Designing an antibody against a phage gp6-like head-tail connector protein

An arginine projects from a helical stretch of the bacterial phage gp6-like head-tail connector protein, amid small and hydrophobic side chains. This is the site addressed here by an antibody Fv. The structures and every effect on binding are a prediction model's estimates, presumably reasonable but never measured.

Target: MSIITLSARKAYLRELTTDLDPPLTVALESASAEVRHFLGFDPETEFGSSDIPSDLAMAAMLLAQVHADAGDPVQNEARRVAAQRLLLPYRTNTGIGGA

Starting design: VH: QVQLPESGPRLVKPSETLSLTCSVSGESIRSSTYFWTWIRQHPGKGLEWIGNILFVEVPFYSPSLKTRLTISIDTSKNQFYLRLNSATAADTAVYYCARDEFKSPSDPGFTFLIDVWGQGTTVTVSS VL: DIVMTQSPLSLPVTPGEPASISCRSSQSLVYSNGIIYVDWYLQKPGQSPQLLIYLDSNRASGVPDRFSGSGSGTYFTLKISRVEAEDVGVYYCMQNWPTSYTFGQGTKVEIK

In silico complex, binder last:
């Protein structure tokens, strides 16, 4: 399951067809897996699918661009840095890294 | 040598939009580690962080200013911008642009170091 | 928003003597990774601010070893072991976690 929907990702990309649905789905699944790994929990389980904080949704969108895009390394590194900055407050607030 | 000159009107009328430009010289604004930053200093008070932006157009805003605030960037001009709507006398300050370096000394440890500052420009909000 | 409160707001000093500035945060700045997200800046007269200390206790490049930082929980201290005339200015603490920054009010250090 992905943190953002395929429909939302396609709207962001202005993609109107189904020709790219398989690679877009893989990118969304990869982005969601990376978010879960970074946080140490599943946001859909913690918040429910309809209550995902906007910061986490934005981070997932940025990471989906990184996983889908073979493009500019500097741009993709910047997207990853921005996503990590958005995610980091949720990591420390879950008690996962705590003693 | 990196320099961050600020420019824009020095006088703004109440209810109008405060608009400033930072022109980055000596390096490219296209960076994965530099956040391009606005900070202000109120008369007789201290420093206040306004917000910053990464060149991929991801802004971060002070919660107290967020509803009035837009920070934007134009990589082709090597510039970033501040717009603060509905100006009041409380917005009178010296405005600095700054370079804020993201450093990851260890995972997951992050820090942000404001290592380059502009000279500052005074903006007065008055009738 | 995390509030940073500095004390004192004005600190007259005699060169050669120690000085101490404190900063208190409205919530803990020690996170589960063990990192303390407090920095210290100095604004000398007529200059823009400059970084002194980052992550509670690390001196920035070129900062003399007479400056040191320490703290835990919600209480943080900048110490100058032997004040010099060039150390005058306004000192600010700052928190920069998680996605927004807040400064203390500043402490004006001046020769008495």
């Amino acid at each position: 399951m992905s943190i953002i929907t395929l429909s939302a990702r396609k709207a962001y990309l202005r993609e109107l067809t189904t020709d790219l649905d398989p690679p877009l789905t893989v990118a969304l699944e990869s982005a969601s897996a990376e978010v879960r790994h970074f946080l140490g929990f599943d946001p859909e389980t913690e918040f429910g699918s309809s209550d995902i904080p906007s910061d986490l949704a934005m981070a997932a969108m940025l990471l989906a661009q990184v996983h889908a895009d073979a493009g500019d390394p500097v741009q993709n590194e910047a997207r990853r840095v921005a996503a990590q900055r958005l995610l980091l407050p949720y990591r420390t607030n879950t008690g996962i890294g705590g003693a | 040598q990196v320099q961050l000159p600020e420019s824009g009107p020095r006088l703004v009328k109440p209810s109008e939009t405060l608009s400033l430009t930072c022109s980055v010289s000596g390096e490219s604004i296209r960076s994965s580690t530099y956040f391009w930053t606005w900070i202000r200093q109120h008369p007789g008070k201290g420093l206040e962080w306004i917000g910053n932006i990464l060149f991929v157009e991801v802004p971060f805003y002070s919660p107290s200013l967020k509803t009035r605030l837009t920070i934007s960037i134009d990589t082709s001009k090597n510039q970033f911008y501040l717009r603060l709507n509905s100006a009041t006398a409380a917005d009178t300050a010296v405005y600095y642009c700054a370079r804020d370096e993201f450093k990851s000394p260890s995972d997951p440890g992050f820090t942000f170091l404001i290592d380059v500052w502009g000279q500052g420009t005074t903006v007065t909000v008055s009738s | 928003d995390i509030v940073m409160t500095q004390s004192p707001l004005s600190l007259p000093v005699t060169p050669g003597e120690p000085a101490s500035i404190s900063c208190r945060s409205s919530q803990s700045l020690v996170y589960s990774n063990g990192i303390i997200y407090v920095d210290w800046y100095l604004q000398k007269p007529g200059q823009s601010p400059q970084l002194l200390i980052y992550l509670d206790s690390n001196r920035a490049s070129g900062v003399p070893d007479r400056f040191s930082g320490s703290g835990s929980g919600t209480y943080f201290t900048l110490k100058i072991s032997r004040v010099e005339a060039e150390d005058v200015g306004v000192y600010y603490c700052m928190q920069n976690w998680p996605t927004s920054y807040t400064f203390g009010q500043g402490t004006k250090v001046e020769i008495k």

Numbering runs sequentially along each chain, not by an antibody scheme. Antibody residues are marked VH or VL, and unmarked residues belong to the target. That arginine, Arg85, initially hydrogen-bonds to VH Asn52 and lies against VH Phe35, VH Phe60 and VH Phe112. Each round tests swaps on the working design, the best so far.

Round 1. VH serine 31 goes to tyrosine and VH leucine 54 to methionine. Predicted affinity falls sharply. VH Ser31 only grazes Ala78, while VH Leu54 covers Ala78 and Ala82. Alanines allow a close approach, so longer side chains may not fit, but the variant has no reliable pose to check. The starting design stays.

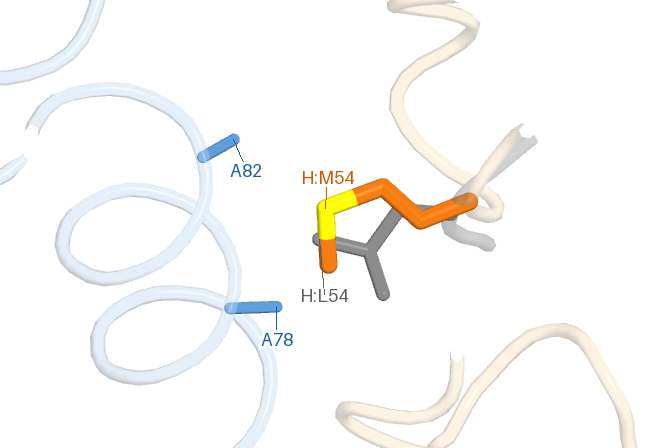
VH leucine 54 to methionine near Ala78 and Ala82, with the old side chain gray, the new one orange and target residues blue. Each close-up shows one of several predicted models, with close polar atoms joined by dashes; some don't hold up in repeat predictions, and the text doesn't count them.

Round 2. With VH serine 32 to glycine and VL threonine 99 to alanine, predicted binding is much weaker. VH Ser32 rests on Glu77 and Ala78, and VL Thr99 brushes Arg85 and Pro89. Glycine might cost packing and loosen CDR-H1, though the model cannot place the variant with confidence. Both swaps are dropped.

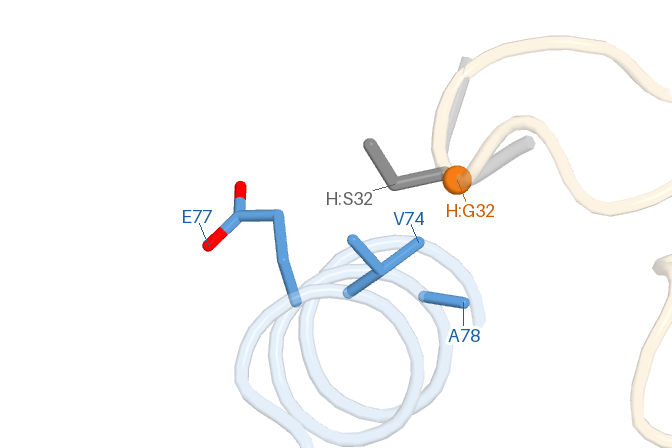
VH serine 32 to glycine, overlaid on the earlier pose beside Val74, Glu77 and Ala78.

Round 3. VL serine 32 to proline and VL asparagine 33 to lysine are favored by the calculation. Previously VL Ser32 skims Thr92, Gly97 and Gly98, and VL Asn33 has no lasting contact. Both new residues settle against Gly95, perhaps giving CDR-L1 a hold on the target's glycine-rich tail. This becomes the working design.

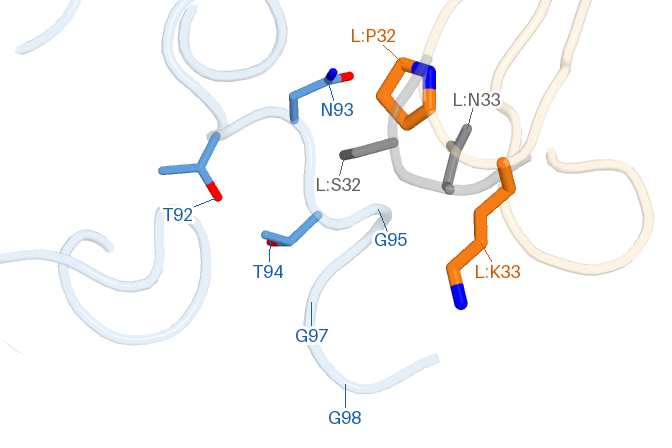
VL serine 32 to proline and asparagine 33 to lysine, with Thr92, Asn93, Thr94, Gly95, Gly97 and Gly98.

Round 4. The swaps are VH serine 32 to alanine, VH phenylalanine 55 to valine and VH isoleucine 114 to methionine. Predicted affinity falls. VH Ala32 keeps the serine's contacts, and VH position 114 stays off the target. VH Phe55 spans Val74, Gln75 and Ala78, whereas valine scarcely reaches the latter two, making the lost ring the likeliest cause. None is kept.

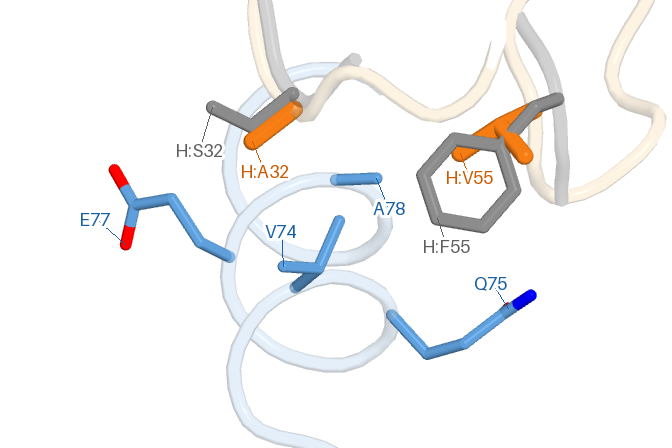
VH serine 32 to alanine and phenylalanine 55 to valine, with Val74, Gln75, Glu77 and Ala78.

Round 5. VH phenylalanine 110 to proline and VL proline 98 to glutamate leave predicted affinity about level. VH Pro110 still meets Leu88. VL position 98 loses both Leu88 and its backbone hydrogen bond to Arg85, but VL Tyr31 picks up Leu88 and Arg91, possibly compensating. The working design is unchanged.

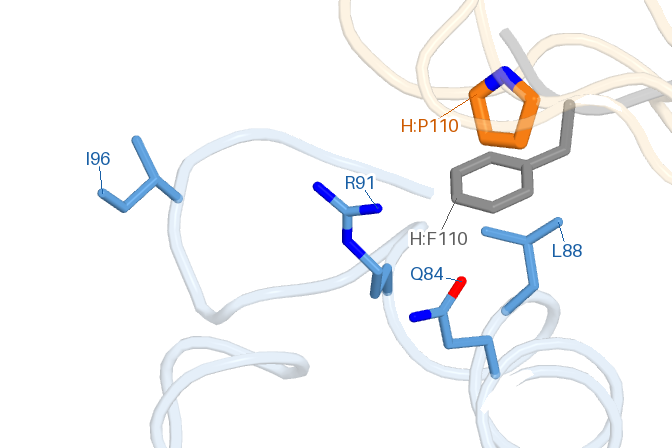
VH phenylalanine 110 to proline, with Gln84, Leu88, Arg91 and Ile96.

Round 6. VH asparagine 52 to lysine and VH glycine 109 to proline are strongly disfavored by the calculation. No dependable pose emerges. Lysine would replace a hydrogen-bond partner of Arg85 with a like charge. VH Gly109 has no steady contact, but proline could distort CDR-H3. Neither carries forward.

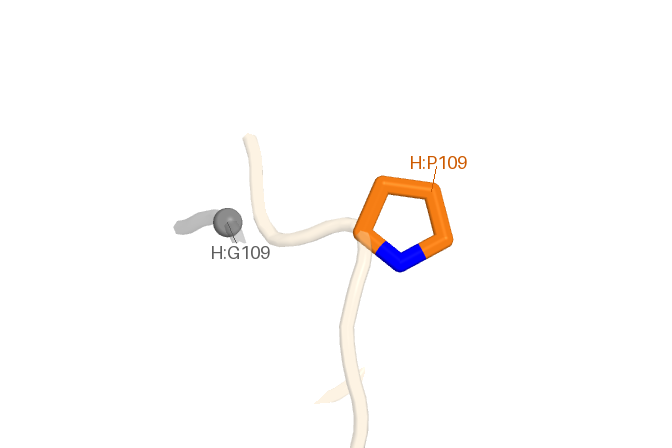
VH glycine 109 to proline, overlaid on the earlier pose, with no target residue near enough to draw.

Round 7. After VL proline 32 to leucine and VL tryptophan 97 to methionine, predicted binding is far weaker. The original residues lie against Gly95 and Leu88 respectively. Flexible methionine may cover Leu88 less well than a broad ring, but the variant's placement is too uncertain to tell. Both are discarded.

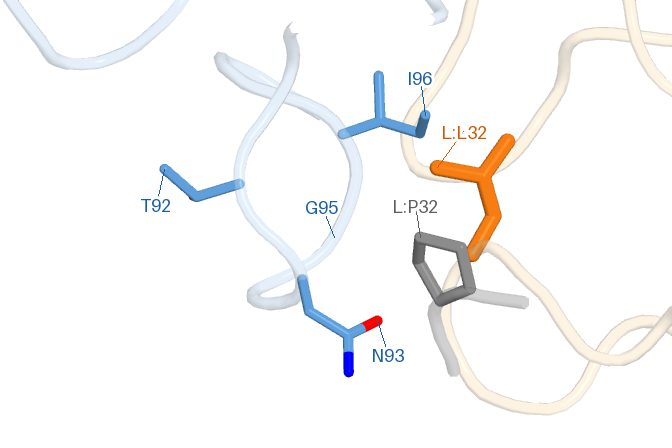
VL proline 32 to leucine, overlaid on the earlier pose near Thr92, Asn93, Gly95 and Ile96.

Round 8. VH aspartate 107 goes to glutamate, VH phenylalanine 110 to isoleucine and VL proline 32 to serine. Predicted binding is essentially unchanged. VH position 107 loses faint contacts with Ile96 and Ala99, and VL Ser32 only brushes Thr94 and Gly95. VH Ile110 holds Leu88 as proline does in round 5, suggesting that a nonaromatic hydrophobic side chain suffices. The working design stands.

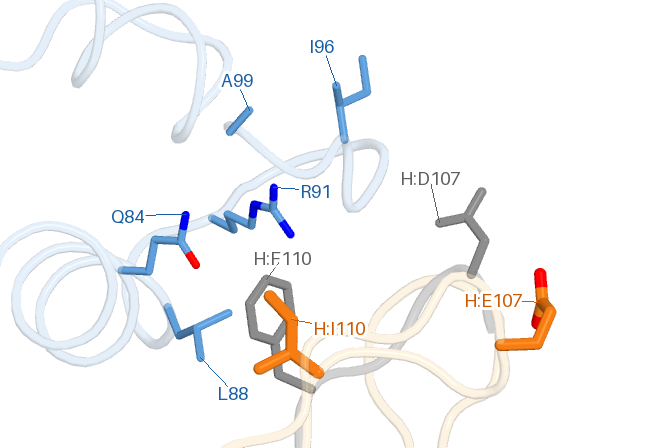
VH phenylalanine 110 to isoleucine and aspartate 107 to glutamate, with Gln84, Leu88, Arg91, Ile96 and Ala99.

Round 9. With VH serine 31 to aspartate and VL tyrosine 31 to arginine, predicted affinity falls steeply. VH Ser31 hardly meets Ala78, VL Tyr31 now has no stable contact, and the variant lacks a trustworthy pose. The contacts do not explain the loss, and both swaps are dropped.

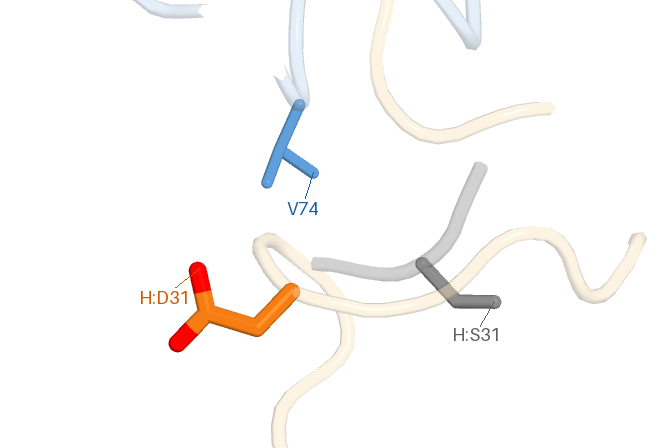
VH serine 31 to aspartate, overlaid on the earlier pose near Val74.

Round 10. This round combines VH phenylalanine 60 to serine, VH phenylalanine 112 to alanine and VL proline 98 to tyrosine. Predicted binding is much weaker. All three original residues contact Arg85, with VH Phe60 also covering Leu86. The antibody adopts a different pose in which none of the replacements holds the target. Aromatic rings suit arginine's flat, charged end, so removing two plausibly dismantles its pocket. Nothing is kept.

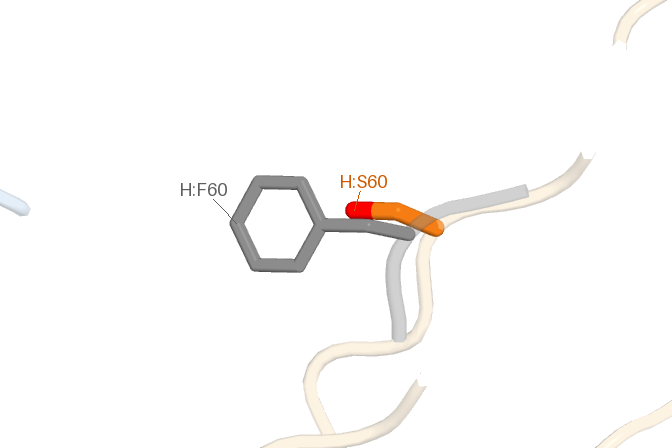
VH phenylalanine 60 to serine, with the old binder overlaid on the new pose and no target residue near enough to draw.

Round 11. VH arginine 30 to proline, VH serine 32 to proline and VH phenylalanine 112 to tryptophan are heavily disfavored by the calculation. The first removes the salt bridge to Asp72. Two prolines may also bend CDR-H1 away from Glu77 and Ala78, and tryptophan may crowd Arg85. With no credible pose, these remain guesses, and the working design stays.

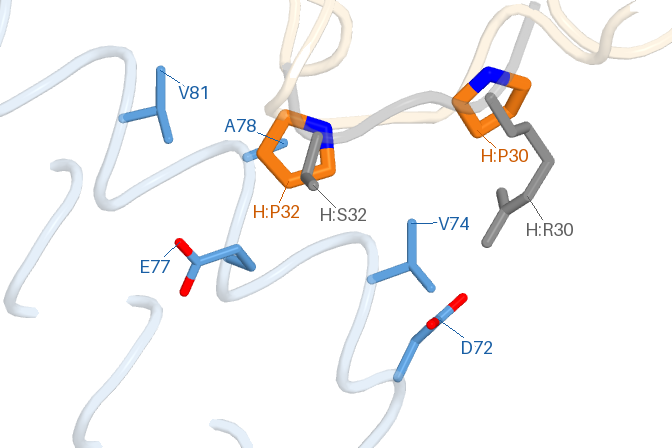
VH serine 32 to proline and arginine 30 to proline, overlaid on the earlier pose with Asp72, Val74, Glu77, Ala78 and Val81.

Round 12. With VH serine 32 to alanine and VH proline 108 to aspartate, predicted affinity rises. VH Ala32 sits on Glu77 and Ala78 as serine does. VH position 108 trades packing against Ile96 for a salt bridge to Arg91. That charge pair is the more evident explanation, though it is not tested alone. Both swaps enter the working design.

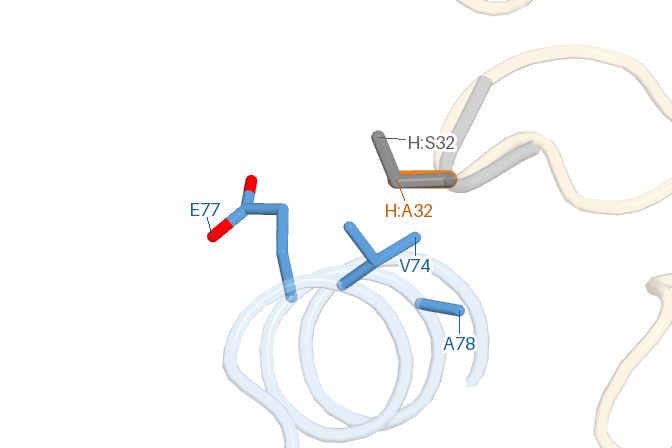
VH serine 32 to alanine, with Val74, Glu77 and Ala78.

Round 13. VH alanine 32 returns to serine, alongside VH phenylalanine 55 to valine. Predicted binding is weaker. VH position 32 keeps its contacts, while valine again loses Val74 and only skims Gln75 and Ala78. Since valine accompanies a loss with either serine or alanine nearby, the ring probably matters. Neither swap is kept.

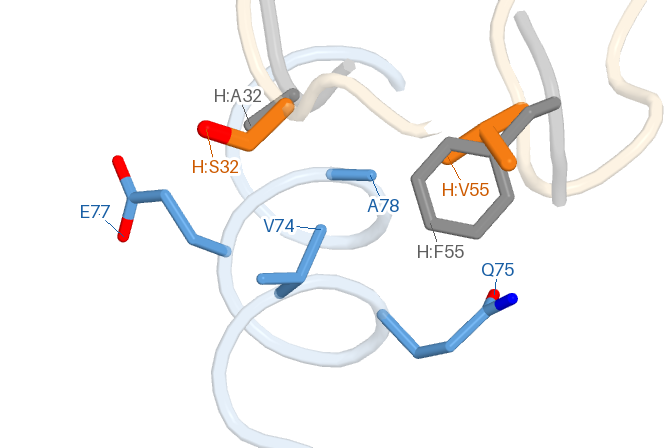
VH alanine 32 to serine and phenylalanine 55 to valine, with Val74, Gln75, Glu77 and Ala78.

Round 14. The swaps are VH phenylalanine 60 to leucine, VH phenylalanine 112 to leucine and VL proline 32 to tyrosine. Predicted affinity falls a long way, and no convincing pose remains. Leucine is hydrophobic but lacks the flat face both rings offer Arg85. Tyrosine could also intrude where VL Pro32 lightly meets Arg91 and Thr92. All are discarded.

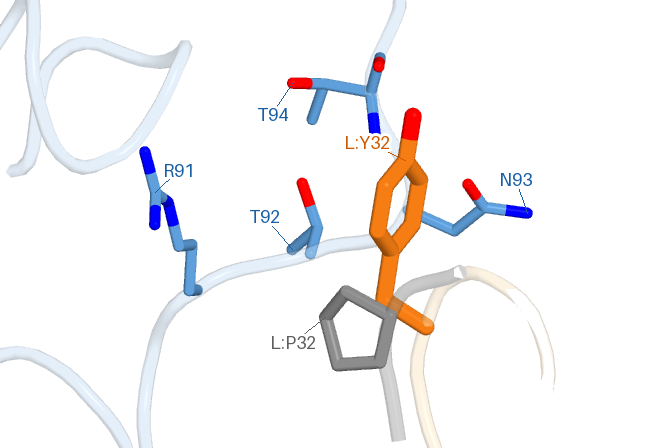
VL proline 32 to tyrosine, overlaid on the earlier pose with Arg91, Thr92, Asn93 and Thr94.

Round 15. VH leucine 54 to isoleucine, VH serine 106 to glutamate and VH glycine 109 to glutamine are favored by the calculation. VH Ile54 retains Ala78 and Val81 but releases Ala82, and VL Pro98 gains Leu88. The two CDR-H3 positions have no steady contact before or after. The contacts give no clear reason for the gain, though loop shape might contribute. All three join the working design.

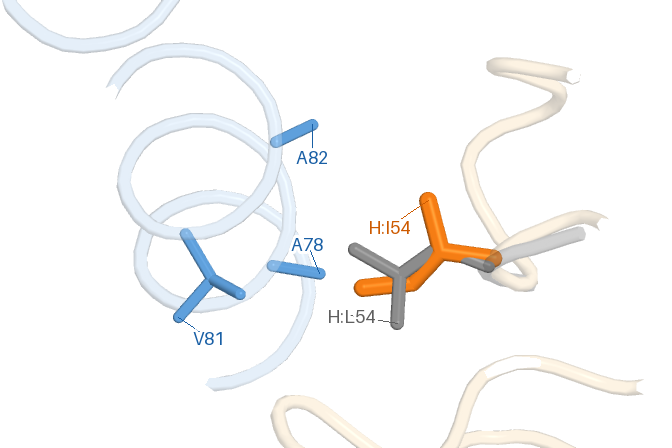
VH leucine 54 to isoleucine, with Ala78, Val81 and Ala82.

Round 16. After VH valine 56 to glycine and VL tryptophan 97 to leucine, predicted affinity falls. Glycine keeps only a trace of valine's packing on Gln75, Ala78 and Arg79, and neighboring VH Phe55 loses Ala78. VL Leu97 fails to hold Leu88. New contacts elsewhere apparently cannot repay the lost hydrophobic cover, and both swaps are dropped.

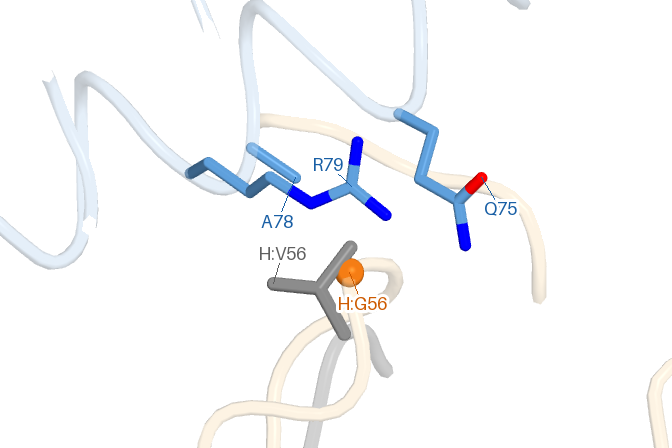
VH valine 56 to glycine, with Gln75, Ala78 and Arg79.

Round 17. With VH serine 31 to threonine and VH phenylalanine 35 to glutamate, predicted binding is far weaker. VH Thr31 loses a marginal contact with Ala78. VH Glu35 forms a salt bridge to Arg85 but gives up Val81. Meanwhile VH Asn52 loses its hydrogen bond to Arg85, VL Tyr101 gains one, and VH Ile54 slips from Ala78 and Val81 to Ala82. The charge pair seems a poor substitute for fitted packing. The working design stays.

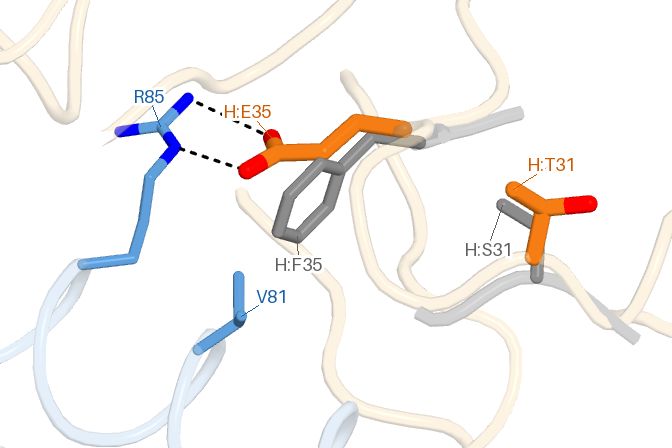
VH phenylalanine 35 to glutamate and serine 31 to threonine, with Val81 and Arg85.

Round 18. VH valine 56 to phenylalanine, VH phenylalanine 60 to tyrosine and VL threonine 99 to serine are strongly disfavored by the calculation. A ring may overfill valine's place against Gln75, Ala78 and Arg79, while the other two swaps alter residues touching Arg85. The model finds no reliable pose, leaving the cause open. None is kept.

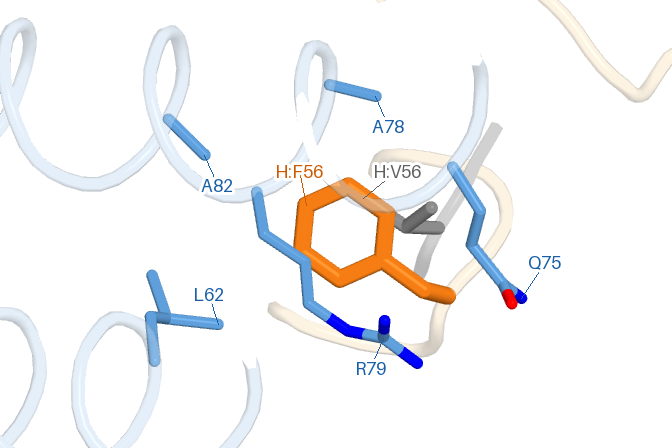
VH valine 56 to phenylalanine, with Leu62, Gln75, Ala78, Arg79 and Ala82.

The best design overall comes from round 15, with a confidently modelled interface and much stronger predicted binding than the start. It carries VH Ala32, Ile54, Glu106, Asp108 and Gln109, plus VL Pro32 and Lys33.

Final design: VH: QVQLPESGPRLVKPSETLSLTCSVSGESIRSATYFWTWIRQHPGKGLEWIGNIIFVEVPFYSPSLKTRLTISIDTSKNQFYLRLNSATAADTAVYYCARDEFKSPEDDQFTFLIDVWGQGTTVTVSS VL: DIVMTQSPLSLPVTPGEPASISCRSSQSLVYPKGIIYVDWYLQKPGQSPQLLIYLDSNRASGVPDRFSGSGSGTYFTLKISRVEAEDVGVYYCMQNWPTSYTFGQGTKVEIK

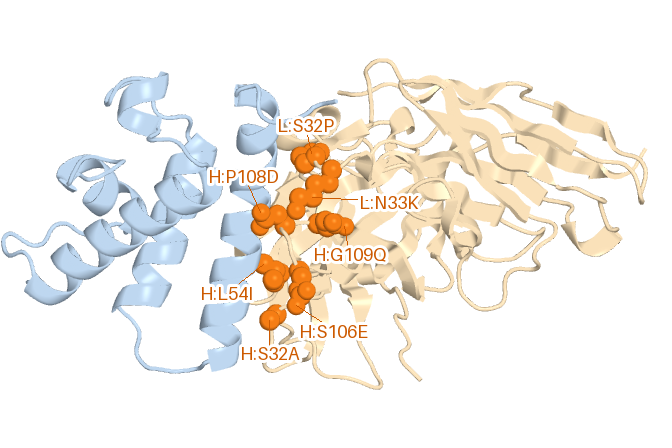
The whole final complex, with the target pale blue, the binder pale orange and side chains that differ from the start as orange spheres.

What does this target want? The predictions favor enclosing Arg85 with the rings of VH Phe35, Phe60 and Phe112, and with hydrogen bonds from VH Asn52 and the VL Pro98 backbone. Along the helix from Val74 to Ala82, they favor a close fit: a small residue at VH 32, a ring at VH 55 and branched hydrophobic residues at VH 54 and 56. Leu88 suits VL Trp97 and a hydrophobic residue at VH 110, where several shapes seem tolerated. Charge pairs appear best at the edges, with VH Arg30 facing Asp72 and VH Asp108 facing Arg91.

Because the swaps come in groups, each individual preference is an inference. With that caution, the predictions argue against replacing the rings around Arg85, adding charge at VH 35 or 52, shrinking VH 55 or 56, and enlarging VH Ser31.